A binder for this site has two chemical problems to solve: pairing with the backbone of an exposed strand edge, and covering a neighboring helix that mixes branched hydrophobic side chains with flat glycine and alanine. The target is a Roadblock/LAMTOR2 domain-containing protein from Streptomycetaceae, and the binder is a 75-residue minibinder. All structures and binding outcomes here were computed, and none was measured.

Target sequence: MRALEASLSEVLDSPGTVGAVVVDAVSGLGHHAVGEYRPLGTGAELAELAALIGEGLGAAGAAGELESLVVTTTRHHQVVQLVPRRGDPLLLATVLDRTRTNLALAIRQSADLAKGLLT

Starting design: MEDNEIEVVATSTDGSRLRIRFRLDKDGKIVVTLAFSPAGSDEPLGSYVFTADTPEEAERQSREFFAEIPRFRLR

In silico complex, binder last:
């Protein structure tokens, strides 16, 4: 837990990152949150979106599972990484100010963070 | 100036992607655009556009589109 909190707090130091949250992908219950993380809704709404999208990928014949999604609004990107584990998977979501961030870099950084959570 | 548009781009572990765009039109209806791009392709197989009165109806119609995607892939 301390490593996760430290890692999430460190993410806020990245330019353009305004918040981050880790939630249970099934229930949407929050594990940790930093900053301003809810521009698009609750953890439950995020979990529901991820479930719908995963269903759509499977129905479309994708051979894999949902890896990531990016939600783009007028002011923000929200980068969500799926983190498989024993039990329910987790969603690691980072919220970015579109005018102050490099989206491709942010996606890679969040993926690296999610990979760290698997250990 | 308000968030009249939301775009979701989802990536599968196999590299395929699903794009969903939600837009409020001038009548307050939700215009939904769905497109699937298989792994290794930047071009979608096709797209599906519909409108919905509520978020719940948008979800229901999206699920119907997902059921139709395999038919588009036969092309």
């Amino acid at each position: 837990m301390r490593a996760l909190e430290a890692s999430l707090s460190e993410v806020l130091d990245s330019p353009g990152t305004v918040g981050a949250v880790v939630v249970d992908a099934v229930s949407g219950l929050g594990h940790h949150a930093v900053g301003e993380y809810r521009p698009l809704g609750t953890g439950a709404e995020l979990a529901e979106l991820a479930a719908l999208i995963g269903e759509g990928l499977g129905a479309a014949g994708a051979a894999g599972e949902l890896e990531s999604l990016v939600v783009t609004t007028t002011r923000h990107h929200q980068v969500v990484q799926l983190v498989p584990r024993r039990g329910d998977p987790l969603l690691l979501a980072t919220v970015l100010d579109r005018t102050r961030t490099n989206l491709a870099l942010a996606i890679r950084q969040s993926a690296d963070l999610a990979k760290g959570l698997l250990t | 100036m308000e968030d009249n548009e939301i775009e979701v781009v989802a990536t599968s572990t196999d590299g395929s992607r699903l794009r969903i765009r939600f837009r409020l039109d001038k009548d307050g209806k939700i215009v939904v655009t769905l497109a699937f791009s298989p792994a290794g392709s930047d071009e979608p197989l096709g797209s599906y556009v519909f409108t919905a009165d509520t978020p719940e109806e948008a979800e229901r119609q999206s699920r119907e589109f997902f059921a139709e995607i395999p038919r588009f892939r036969l092309r």

The binder's first strand initially ran alongside target E67–T72, while its sheet and helix covered target L52–A60. The starting design served as the first running best.

## Round 1

The changes were E2→F + A10→V + R63→N. Binder E2 had grazed target T74, A10 lay against target I53, and R63 touched target L52 and formed a salt bridge with E55.

Predicted binding was weaker. V10 reached target I53, L57 and L69, but N63 lost the salt bridge and F2 found no lasting partner. Crowding at position 10 or the missing charge could have been responsible.

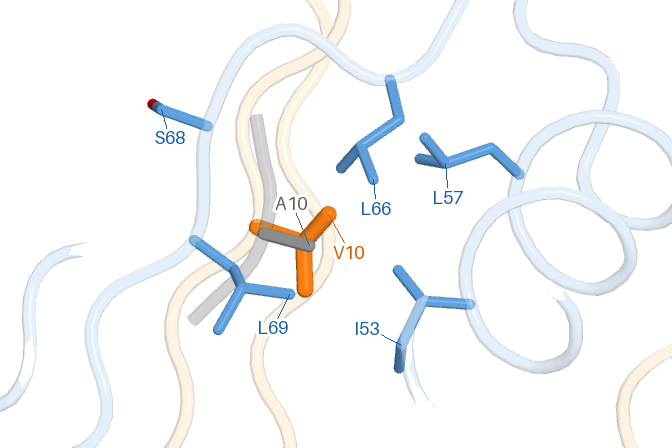
A10→V near target I53, L57 and L69, with the old side chain gray, the new one orange and target residues blue. The close-ups each come from a single predicted structure, whose polar contacts are dashed; the text follows the consensus of the predictions, so the two can differ.

## Round 2

In V9→A + S16→T + R73→F, the old binder residues had bonded to the backbone of target V70, brushed L57 and A62, and hydrogen-bonded to A60's backbone, respectively.

Predicted affinity was about the same. A9 kept the backbone bond, which needs no particular side chain. T16 settled against target A62, while F73 had no steady contact.

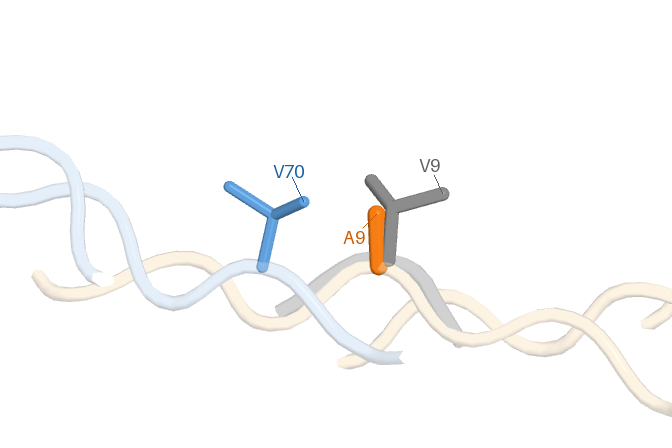
V9→A beside target V70.

## Round 3

Next came E2→T + L18→M + R73→V. Binder E2 had skimmed target T74, L18 covered target G56 and L57, and R73 bonded to target A60.

The set was predicted to be tolerated. T2's backbone hydrogen-bonded to target T74, M18 kept only G56, and V73 rested on A60. Binder F36 picked up target L57, perhaps compensating for methionine.

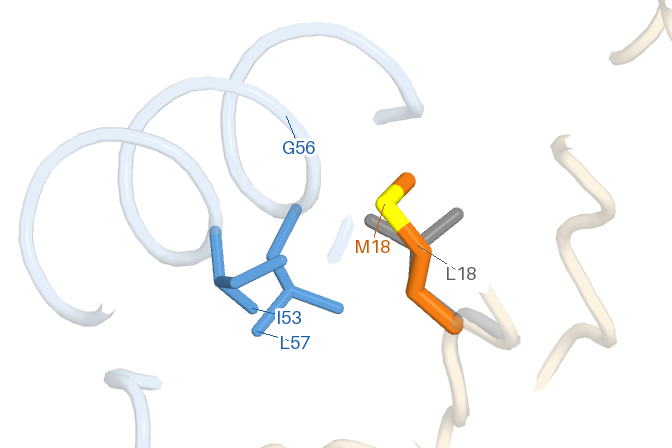
L18→M near target I53, G56 and L57.

## Round 4

F36→V shrank a residue in the binder's third strand that lay against target A60.

Predicted binding held level. Valine still reached A60, so the ring appeared dispensable in this design.

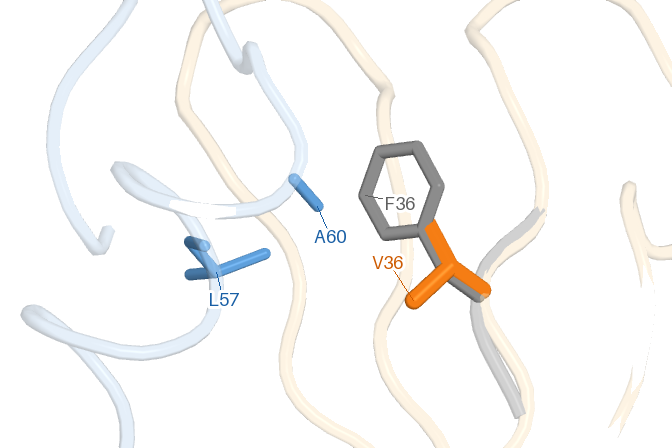
F36→V near target L57 and A60.

## Round 5

This round combined S12→A + Q61→R + F66→Y. Binder S12 had touched target L57 and hydrogen-bonded to E65's backbone. In the binder's helix, Q61 had no regular partner and F66 covered target L52 and G56.

There was no clear predicted gain or loss. A12 kept L57 but lost the hydrogen bond, R61 stayed unengaged, and Y66 lay over target G56 and A59.

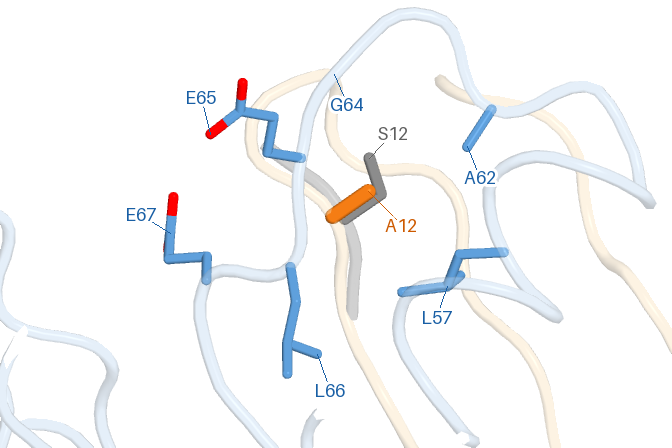
S12→A near target L57 and E65.

## Round 6

The changes were T11→Q + R63→H + R73→H. Binder T11 had paired with the backbone of target E67 and S68, R63 met target L52 and E55, and R73 bonded to target A60.

Predicted affinity was essentially unchanged. Q11 preserved the pairing, and the histidines leaned on target L52 and A60. Both arginines' polar bonds vanished, suggesting neither was essential here.

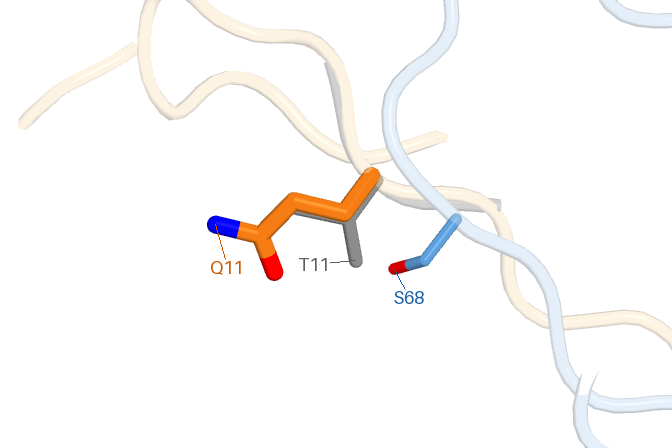
T11→Q beside target S68.

## Round 7

R73→V, now alone, replaced the binder residue that hydrogen-bonded to target A60's backbone.

It was predicted to be tolerated, although valine only grazed A60. The bond probably contributed little, as is common where water competes.

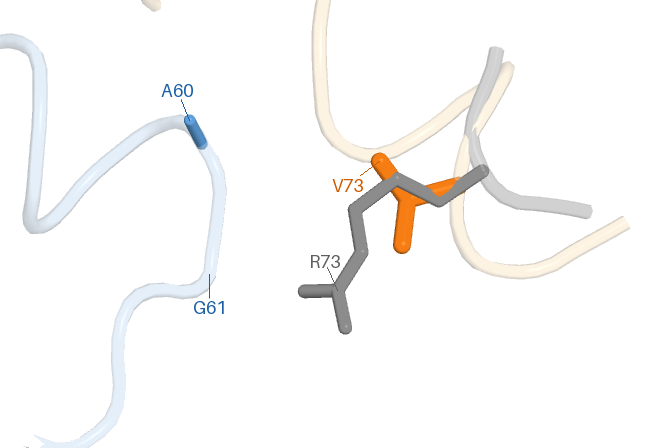
R73→V near target A60 and G61.

## Round 8

I6→T + T11→R + S12→A altered the binder's first strand. I6 had rested on target T73, T11 paired with target E67 and S68, and S12 met target L57 and E65.

Predicted binding stayed much the same. T6 made only light contacts and A12 again lost its hydrogen bond, but R11 kept the backbone pairing, which may have mattered more.

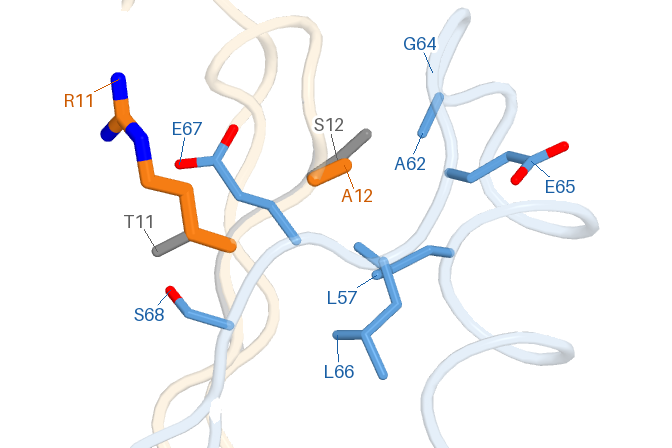
S12→A and T11→R near target L57, E65, E67 and S68.

## Round 9

The changes were I30→L + F66→Y + P70→G. Binder I30 had no steady target contact, F66 covered target L52 and G56, and P70 brushed target A59.

Predicted affinity was higher, and this design became the running best. L30 remained unengaged, Y66 covered target G56 and A59, and G70 skimmed A59 and A60. Binder R73 gained a bond to target G61's backbone, and M1 reached target T72 and T73.

Tyrosine had brought no predicted gain in round 5's combination. Removing proline may have let the binder's helix settle differently, but no change was isolated.

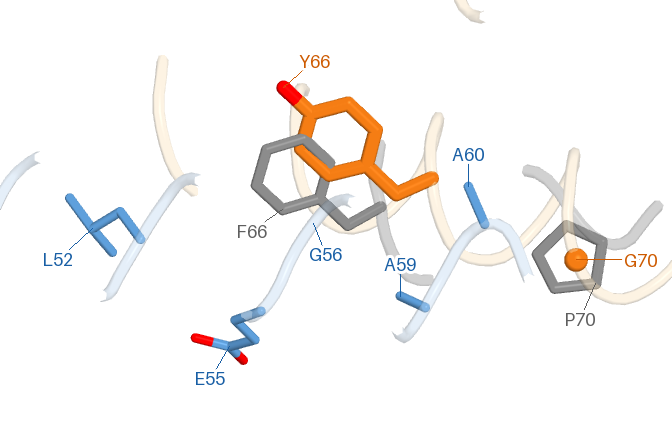
F66→Y and P70→G near target L52, G56, A59 and A60.

## Round 10

I6→D + A10→I + T13→S was made on the new running best. Binder I6 had brushed target V71–T73, and A10 lightly touched target I53, L66, S68 and L69. T13 bonded to target E65 and lay against E67.

Predicted binding was much weaker. I10 pressed on target I53, L57 and L69, D6 met T73, and S13 lost E67. The binder's N-terminal contacts also loosened. As in round 1, a larger residue 10 may have crowded the interface, although aspartate, a poor strand former, was another suspect.

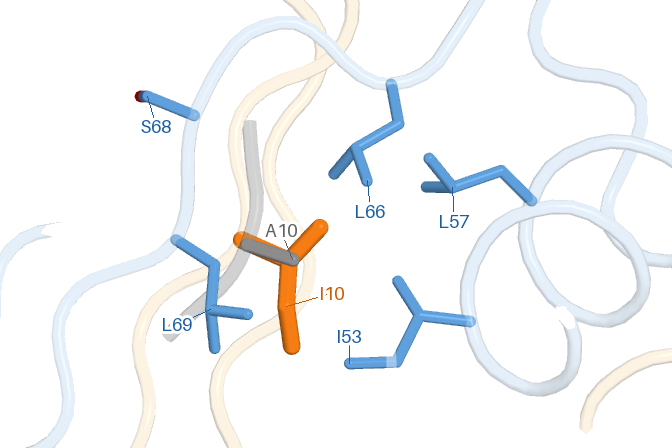
A10→I near target I53, L57 and L69.

## Round 11

F36→V was tried again, with the binder's phenylalanine still against target A60.

This time it was predicted to be advantageous, and the running best took it on. V36 kept A60, while binder Y66 gained target A60 and S16 gained target A62. The smaller side chain may have let its neighbors close in. Since round 4 had been neutral, the benefit apparently depended on round 9's changes.

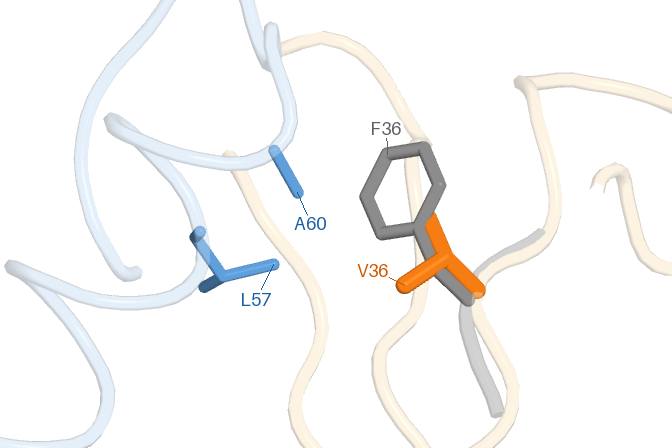
F36→V near target L57 and A60.

## Round 12

The changes were S12→A + D14→E + V36→F. Binder S12 had met target L57 and E65, loop residue D14 touched target A62 and hydrogen-bonded to A63's backbone, and V36 touched target A60.

The result was a predicted loss. A12 dropped its hydrogen bond, E14 added one to target G64, and F36 reached A60 and A62. The contacts that binder S16 and Y66 had just gained disappeared, making the restored ring a plausible cause.

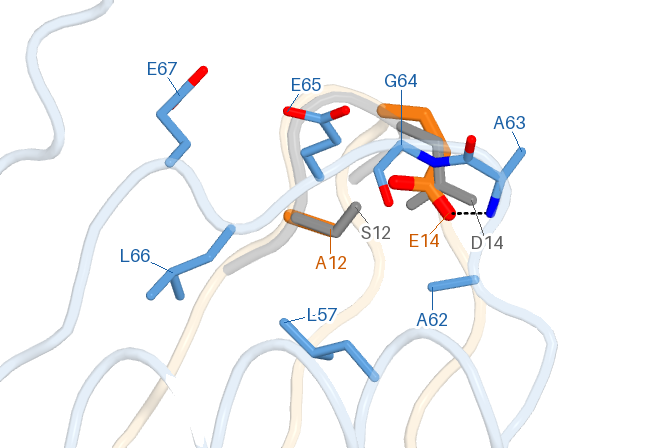
S12→A and D14→E near target L57 and the A62–E65 loop.

## Round 13

T11→R replaced the binder threonine paired with target E67 and S68.

Predicted affinity hardly moved. Arginine kept the pairing and added a salt bridge to E67, whose value was probably offset by the cost of shedding water and ordering a long side chain.

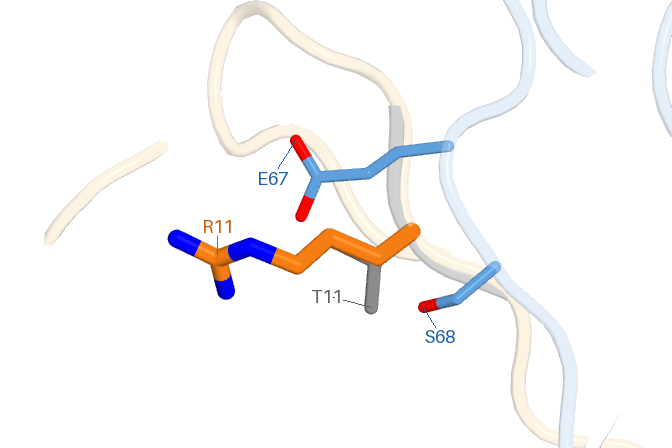
T11→R beside target E67 and S68.

## Round 14

I69→A shortened a binder helix residue that rested on target A60.

The change was predicted to be damaging. Alanine scarcely reached A60, suggesting that isoleucine's bulk was needed to cover this small hydrophobic residue.

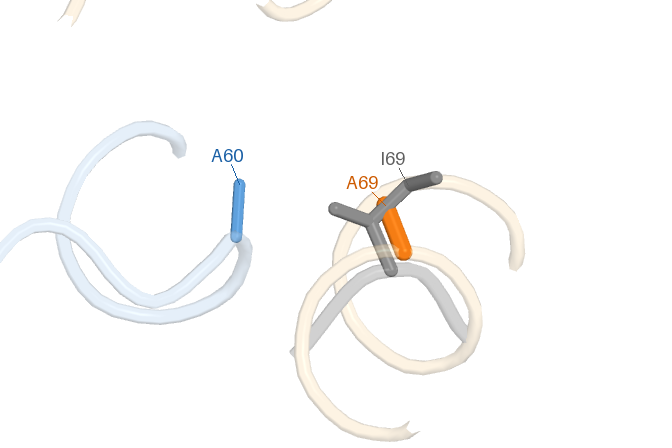
I69→A near target A60.

## Round 15

In E2→S + I69→V + R73→N, binder E2 had grazed target T74, I69 touched target A60, and R73 bonded to A60 and lay against target G61.

Predicted affinity was lower. S2 still grazed T74 and V69 still touched A60, but N73 lost steady contact. Replacing R73 had been tolerated in the starting design, so the shorter residue 69 was a plausible contributor, though R73 may have mattered more here.

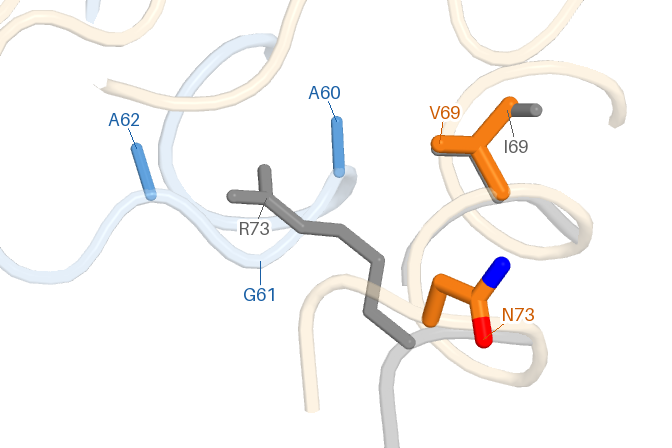
R73→N and I69→V near target A60, G61 and A62.

## Round 16

The changes were E5→D + E7→L + D14→L. Binder E5 had brushed target T72–T74, E7 paired with target T72's backbone, and D14 touched target A62 and bonded to A63.

A large predicted loss followed. D5 and L7 kept their predecessors' contacts, but L14 lay on target A63 and G64 without a hydrogen bond. Binder S12 shifted from target L57 and E65 toward A63 and G64. Leucine probably suited this stretch of exposed polar backbone poorly, though it was not tested alone.

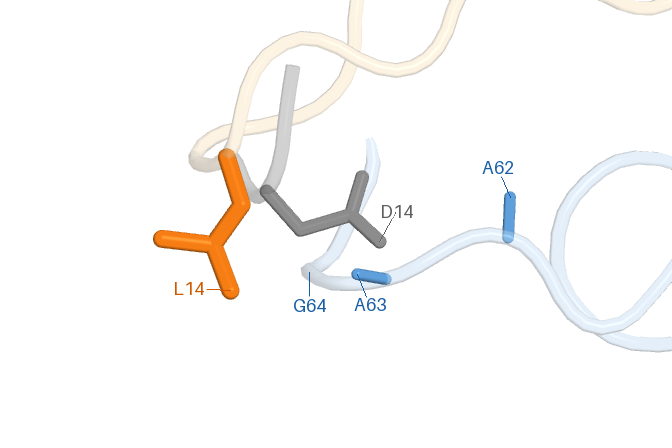
D14→L near target A62, A63 and G64.

## Round 17

This round made E2→A + L18→F + E59→V. Binder E2 had skimmed target T74, L18 touched target L57, and E59 touched target L52.

Predicted binding weakened. A2 and V59 kept those contacts, while F18 spread across target G56, L57 and A60. Binder S16, V36 and Y66 lost contacts with target A62, A60 and A59, respectively, so the ring may have displaced its neighbors.

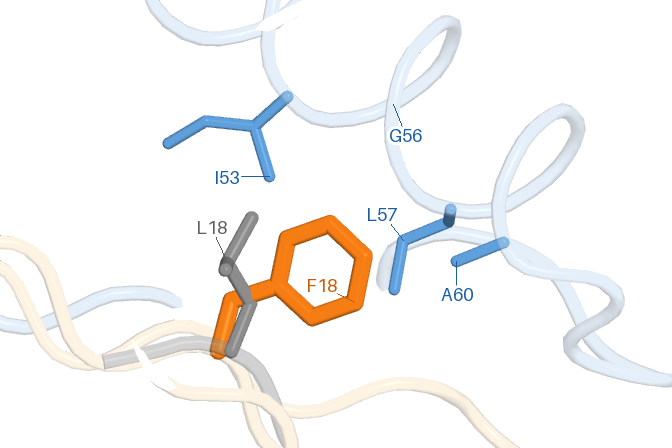
L18→F near target G56, L57 and A60.

## What the target wants

The best design overall came from round 11 and carried I30→L + F36→V + F66→Y + P70→G. Its predicted binding was much stronger than the starting design's.

Final design: MEDNEIEVVATSTDGSRLRIRFRLDKDGKLVVTLAVSPAGSDEPLGSYVFTADTPEEAERQSREFYAEIGRFRLR

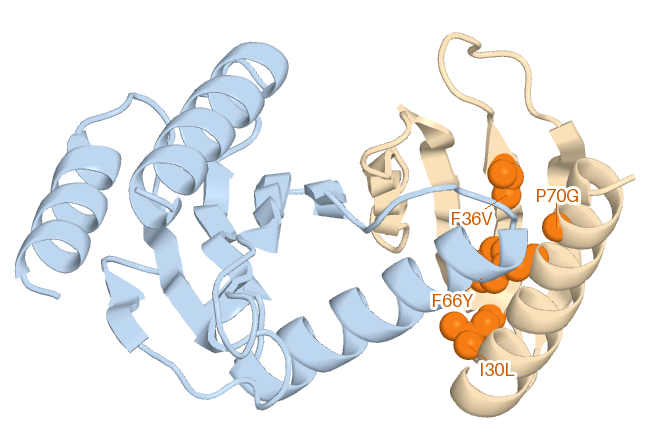
The final complex, with the target pale blue, the binder pale orange and side chains that differ from the start as orange spheres.

The predictions favor a binder whose residues 7–13 pair with the backbone of target E65–T72, with latitude in the side chains at 9 and 11. Binder position 14 appears best as a short, polar residue that bonds to the target's loop at A63.

Over the target's helix, they favor closely fitted hydrophobic residues. The clearest evidence supports isoleucine at binder position 69 and valine at 36, both against target A60, the latter in the company of L30, Y66 and G70. Combined changes also point toward alanine at 10 and leucine at 18.

The predictions argue against extra bulk at 10, 18 or 36, a shorter side chain at 69, and a hydrophobic residue at 14. An added salt bridge to target E67 brought no predicted gain, and a larger side chain's extra contacts often accompanied weaker predicted binding.